Mutating a nanobody against a Methanomicrobiales protein adenylyltransferase

The surface that this nanobody covers on its target, a protein adenylyltransferase from Methanomicrobiales, consists of a helix, the loop leading into it, and a neighboring strand and loop. The helix displays both hydrophobic and charged side chains. All structures and binding effects described here are computed predictions, not laboratory measurements.

Target sequence: MEIRQLQNKLNSLRVSFGVKNIGIFGSVARGEEKATSDIDILVEFKEGEATFRNFMDLISCLENLFARKVDLVTTGGIDPYLRPYIENEVVWC

Starting nanobody: QLQLVESGGGLVQAGGSMRLSCAASRNIADYIMGWHRQAPGKQRELVAKIEGTVTEYADSVKGRFTISRDNTKNTVYLQMNSLKVEDTAVYYCAAYHPRLLRGYWGQGTQVTVSS

Modelled complex:
Amino acid sequence: MEIRQLQNKLNSLRVSFGVKNIGIFGSVARGEEKATSDIDILVEFKEGEATFRNFMDLISCLENLFARKVDLVTTGGIDPYLRPYIENEVVWC
Amino acid sequence: QLQLVESGGGLVQAGGSMRLSCAASRNIADYIMGWHRQAPGKQRELVAKIEGTVTEYADSVKGRFTISRDNTKNTVYLQMNSLKVEDTAVYYCAAYHPRLLRGYWGQGTQVTVSS
């Protein structure tokens, strides 16, 4: 469900926020989500597009899309300890 | 994880002043800090941001609002003067680390400007 909503927005996200790739990880990707769970989103921005405005506006856009709180993590900002776990579970658009 | 808590909102008459505070749970010296607002039925919009000593303001608030920071207190302020009814919104603190590529929102504080 959430991944399809994200796929439907993908072209808009690329144009508006400089998104290169975006995916879902965490409890939603594992099928373990609760109705009130945050949505964990992994994003890769195009070169030079990981700006304050793009990052903060993307969170706001995604929270409006899902009507839920979004934890937005960039590929360059992943905690190195968690990287193999996140990369193994992420569902990319 | 960085937590941000806004305070200082409330009811104020048009023409009045109000100062918002955003307390951060960790050191913010390396963060770009900002204030956004969201009026009912509208998208959240940038009001002001500060990176180091460099500030930027939305045209609608320029000359009336001032963003500042106190890194020793991990706190960012928004001084709002000459308030207008159209400034009524939920105001959100934002933080972004441009090297670590991590960003955070506060929960927001309501500002209501009455005529």

Residues are numbered sequentially along each chain, not by an antibody scheme. At the start, binder Ile32, His36, Lys49 and Ala94 gather around target Phe52, and Ala94 also meets target Met56. In CDR3, Tyr96 lies against target Thr51, Phe52 and Phe55, and Leu101 against target Thr74 and Gly76. Framework Trp105 covers target Met56 and Ile59.

Binding-wise, the Y96W+R102T mutant is predicted to be greatly improved over the start. Binder Trp96 gives up the tyrosine's hydrogen bond to the backbone of target Ala50, but keeps its packing and extends it to target Ala50 and Thr74. Binder Arg102 only grazes the target, as does the threonine replacing it. Elsewhere, binder His36 reaches target Met56, and binder Arg44 forms a salt bridge with target Glu63. The larger ring plausibly helps by spanning helix and strand, although neither mutation is tested alone. Both are carried forward in the best design so far.

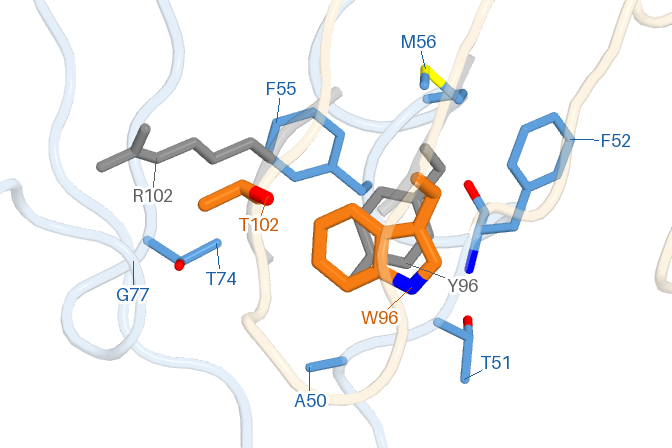
Y96W+R102T, with old side chains in gray, new ones in orange, and target residues including Ala50, Phe52, Phe55 and Thr74 in blue. Throughout, dashed lines are the polar contacts of just the one model drawn; the text follows the consensus of the predictions, so the two can differ.

The binder next receives L101T+G103I, and the predicted outcome for binding is a steep decline. Beforehand, binder Leu101 makes a backbone hydrogen bond to target Thr74 and rests on target Gly76, while binder Gly103 brushes target Phe55. The mutant cannot be placed reliably on the target, so there are no new contacts to explain the loss.

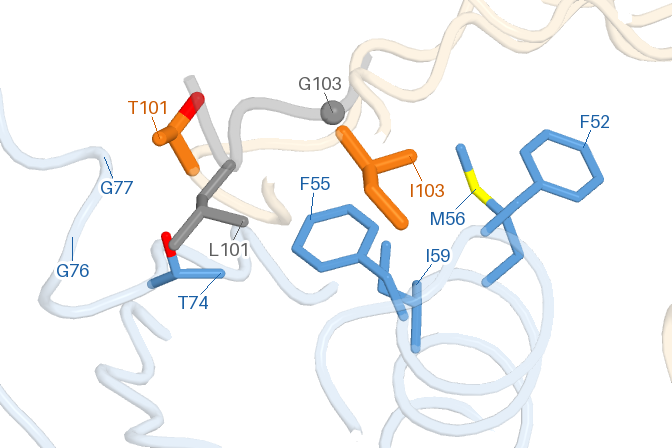
L101T+G103I laid onto the earlier design's pose, near target Phe55, Met56, Thr74 and Gly76.

Engagement of the target by the M33I+L101T mutant is expected to wane sharply. Binder Met33 has only a marginal contact with target Phe52 to lose, yet again no dependable complex emerges. Suspicion falls on the shared L101T, though each partner mutation may contribute.

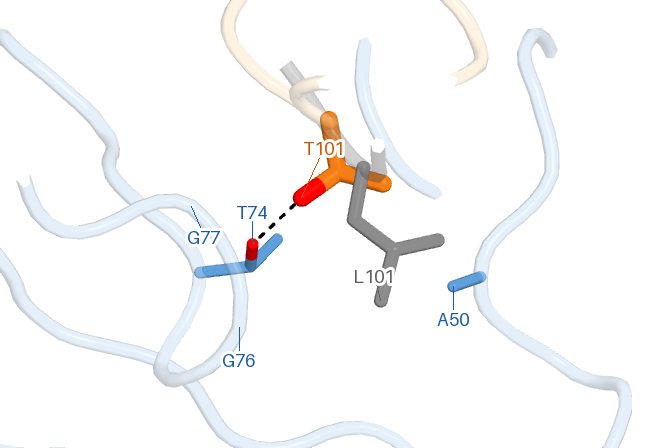
L101T beside target Ala50, Thr74, Gly76 and Gly77.

In predicted binding, the L100Q+Y104N mutant is improved. Binder Gln100 skims target Gly76 and Gly77 just as the leucine does, and binder Asn104 skims target Phe55 and Met56 where the tyrosine grazes only Met56. Binder His36 loses its contact with target Met56. These contacts do not explain the gain, though polar amides may suit positions that bury little surface against the target. Both mutations join Y96W+R102T in the best design so far.

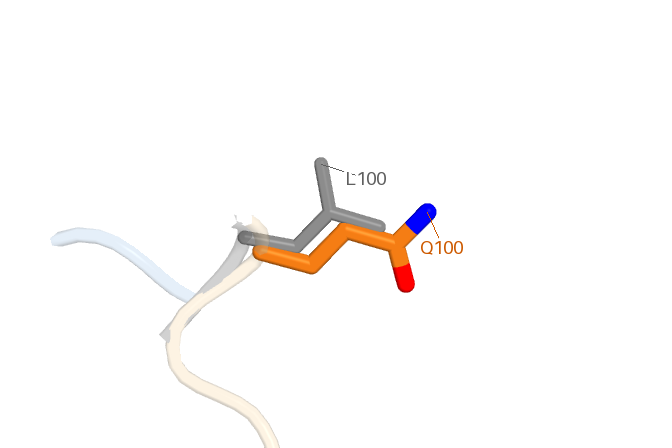
L100Q, with no target residue close enough to be drawn.

With I32L+M33D, the computed outcome for binding is a decline. Binder Leu32 still meets target Phe52, but Asp33 loses the methionine's faint contact with that ring. A salt bridge present in the best design so far, from binder Glu56 to target Arg53, also disappears. A charge in place of a hydrophobic side chain may unsettle this part of the nanobody.

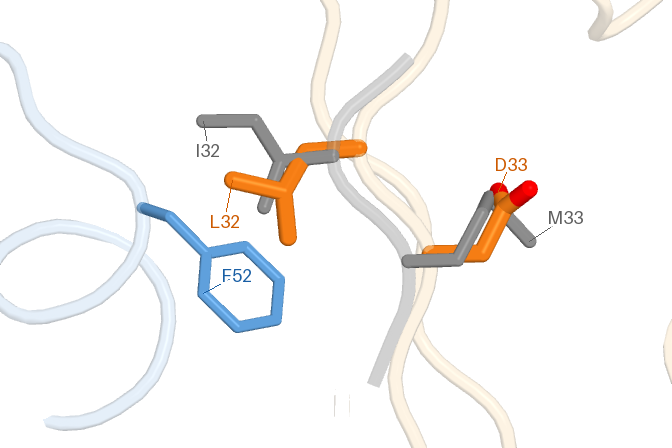
I32L+M33D beside target Phe52.

Modelled engagement by the M33V+A94Y mutant falls steeply. Binder Ala94 fits its methyl group against target Phe52 and Met56, with binder Met33 at the fringe, whereas the mutant has no trustworthy placement. A tyrosine may be too bulky for the alanine's space.

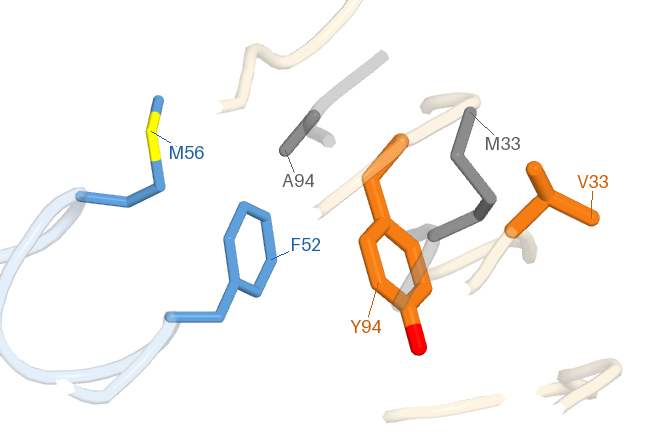
M33V+A94Y beside target Phe52 and Met56.

Binding-wise, the E56D+W96Y mutant is predicted to be impaired. Binder Asp56 keeps the negative charge but is a carbon shorter, and the salt bridge to target Arg53 is lost. Binder Tyr96 regains the hydrogen bond to target Ala50 but no longer reaches target Thr74. The recovered bond apparently does not make up for the shorter reach at these positions.

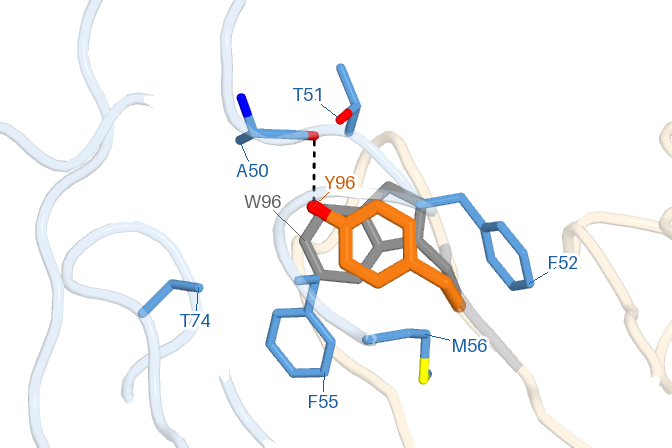
W96Y among target Ala50, Phe52, Phe55 and Thr74.

The mutations W96Y+N104Y are made, and the expected result is a large decline in binding. Binder Tyr96 again trades packing against target Thr74 for the hydrogen bond. Binder Tyr104 only grazes target Met56, and binder Thr102 loses the packing against target Gly77 that it has in the best design so far. Both mutations are reversions, which supports the value of Trp96 and Asn104 as a pair without separating their shares.

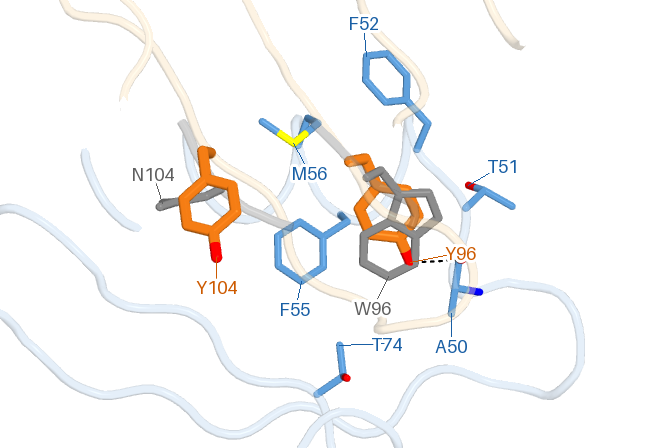
W96Y+N104Y near target Phe52, Phe55, Met56 and Thr74.

Engagement by the E56W+W96Y mutant is predicted to wane. Uncharged Trp56 in the binder cannot form a salt bridge and merely brushes target Arg53. Binder Tyr96 misses target Thr74 and binder Thr102 leaves target Gly77, although binder Leu46 gains contact with target Phe52. Bulk seems a poor substitute for the charge pair, but W96Y could itself account for the decline.

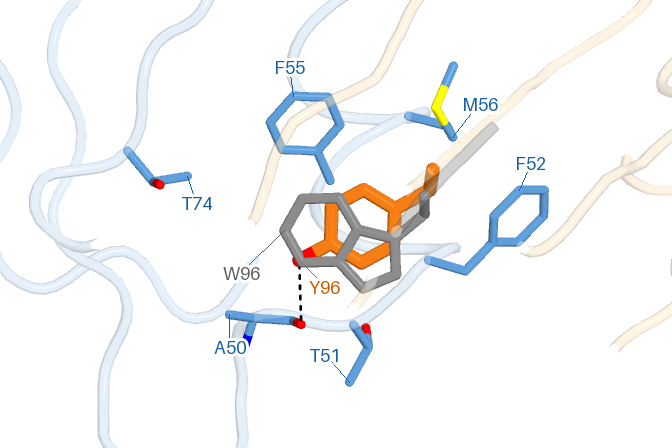
W96Y beside target Ala50, Thr51, Phe52, Phe55 and Thr74.

In computed binding, the W96M+G103W mutant is severely impaired. It removes the broad binder ring that stretches from target Ala50 to Thr74, and adds a large side chain where glycine lies near target Phe55 and Met56. No reliable complex results, so lost packing and crowding are only possible explanations.

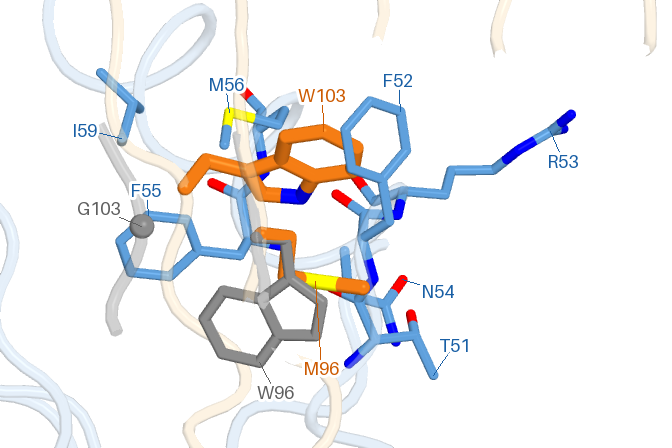
W96M+G103W laid onto the earlier design's pose, near target Phe52, Phe55, Met56 and Ile59.

The binder receives W96Q+G103A, and the predicted outcome is a steep decline in binding. Glutamine puts a flexible, polar group in place of the ring facing target Phe52 and Phe55, while alanine restricts a backbone that glycine leaves free. Either could matter, but the mutant's position is too uncertain to show how.

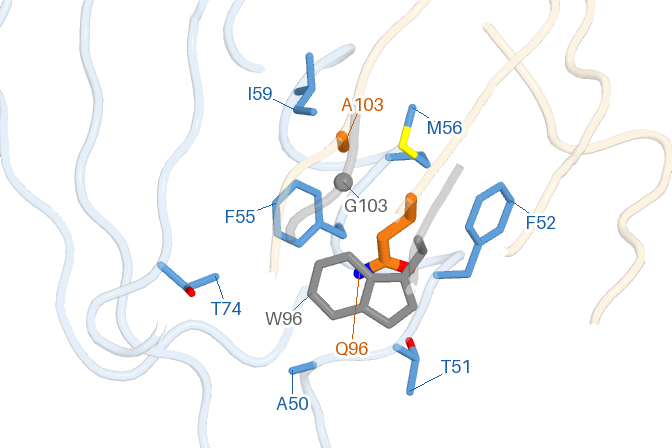
W96Q+G103A near target Phe52, Phe55, Met56 and Thr74.

Engagement by the A94V+L101A mutant is expected to weaken greatly. Binder Val94 still touches target Phe52 and Met56, and binder Ala101 keeps the backbone bond to target Thr74 but loses Gly76. The nanobody shifts, so that its His36 moves from target Phe52 to Met56, its Leu46 meets Phe52, its Trp105 leaves Met56, and its Glu56 salt bridge breaks. Added bulk at the center, a weaker hold on the loop, or both may displace it.

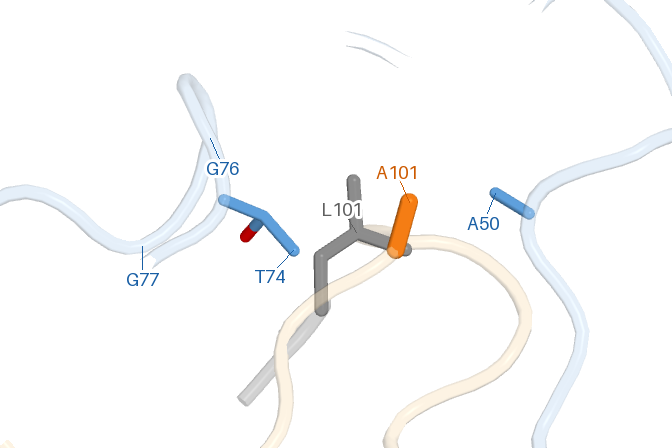
L101A beside target Thr74, Gly76 and Gly77.

Binding-wise, the I32V+L101N mutant is modelled as greatly impaired. Binder Val32 stays against target Phe52. Binder Asn101 hydrogen-bonds to and lies against target Thr74, but gives up Gly76. Binder Trp96 and Thr102 also lose their packing with target Thr74 and Gly77, respectively, which suggests that leucine helps seat the surrounding CDR3.

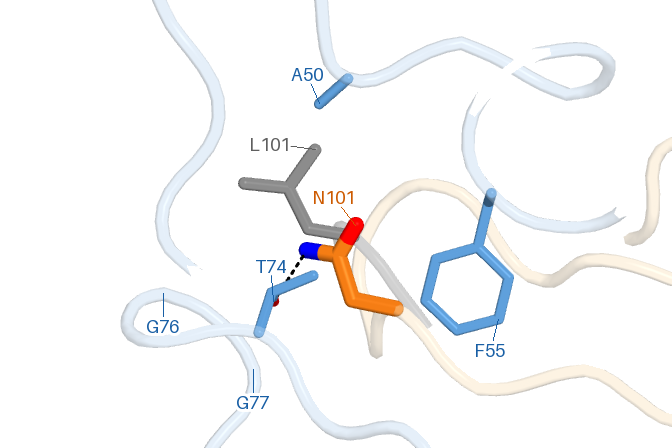
L101N near target Phe55, Thr74, Gly76 and Gly77.

With A95W+L101T, the computed outcome is a large decline in binding. Binder Trp95, like the alanine, hardly meets target Phe52 and Met56. Binder Thr101 keeps the backbone bond to target Thr74, adds a hydrogen bond there, and lies against target Ala50 and Thr74 instead of Gly76. Binder Trp96 loses target Thr74, while binder His36 and Trp105 gain target Met56 and Ser60, respectively. The new contacts seem not to replace the old, though Trp95 may also strain the nanobody.

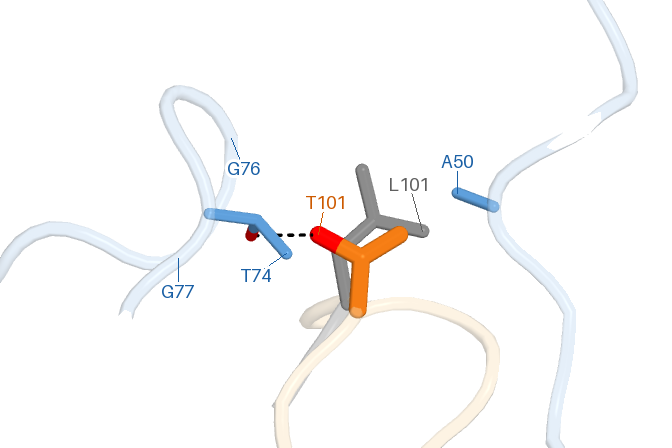
L101T among target Ala50, Thr74, Gly76 and Gly77.

Predicted engagement by the W96M+T102N mutant wanes sharply. Binder Met96 retains target Thr51, Phe52 and Phe55 but loses Ala50 and Thr74, and binder Asn102 leaves target Gly77 for a glancing contact with Phe55. A slender methionine probably cannot cover the area that a flat indole does.

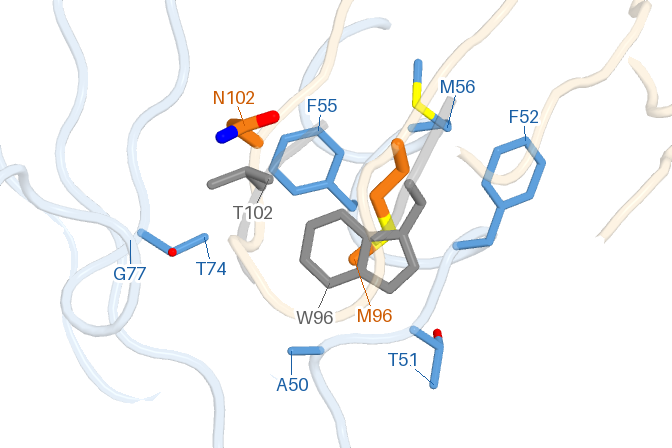
W96M+T102N near target Phe52, Phe55, Thr74 and Gly77.

In expected binding, the A94I+L101S mutant is severely impaired. Binder Ile94 adds target Phe55 to its contacts, while binder Ser101 keeps the backbone bond to target Thr74 but loses Gly76. The nanobody shifts again: its His36 leaves target Phe52, its Trp105 trades target Met56 for Phe55, and its Leu46 moves onto the helix. As with A94V+L101A, enlarging position 94 while shrinking 101 appears to spoil the fit.

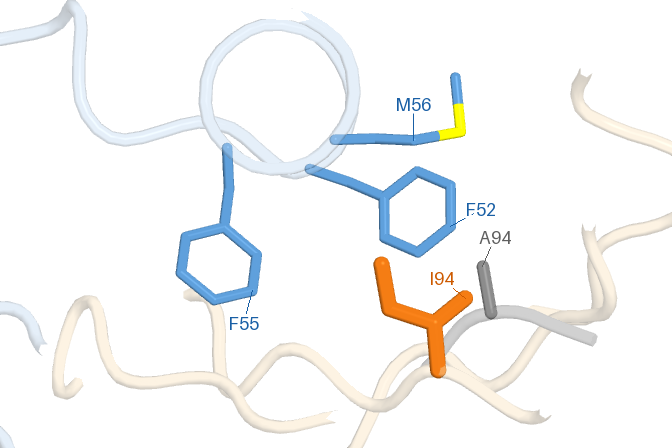
A94I beside target Phe52, Phe55 and Met56.

The best design overall carries Y96W+L100Q+R102T+Y104N and is predicted to bind far better than the start.

Final sequence: QLQLVESGGGLVQAGGSMRLSCAASRNIADYIMGWHRQAPGKQRELVAKIEGTVTEYADSVKGRFTISRDNTKNTVYLQMNSLKVEDTAVYYCAAWHPRQLTGNWGQGTQVTVSS

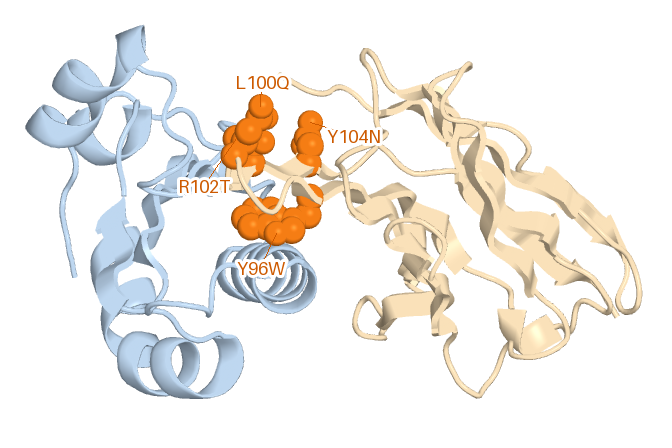
The final complex, with the target in pale blue, the binder in pale orange, and the side chains that differ from the start as orange spheres.

The predictions favor a binder that encloses target Phe52 and covers Phe55, Met56 and Ile59 while reaching across to Thr74, Gly76 and Gly77. Binder Ile32, His36, Lys49, a small Ala94 and Trp105 cover the helix, and a broad tryptophan at 96 links it to the strand. Leu101 and Thr102 hold the strand and glycine loop, and Glu56 has the charge and length to pair with target Arg53. Polar amides suit the peripheral binder positions 100 and 104.

The predictions disfavor smaller side chains at binder position 96, small or polar ones at 101, added bulk at 94 or 103, and replacement of Met33 or Glu56, with the caution that every mutation is judged alongside another. On this surface, they generally favor well-fitted packing over an extra hydrogen bond gained at its expense.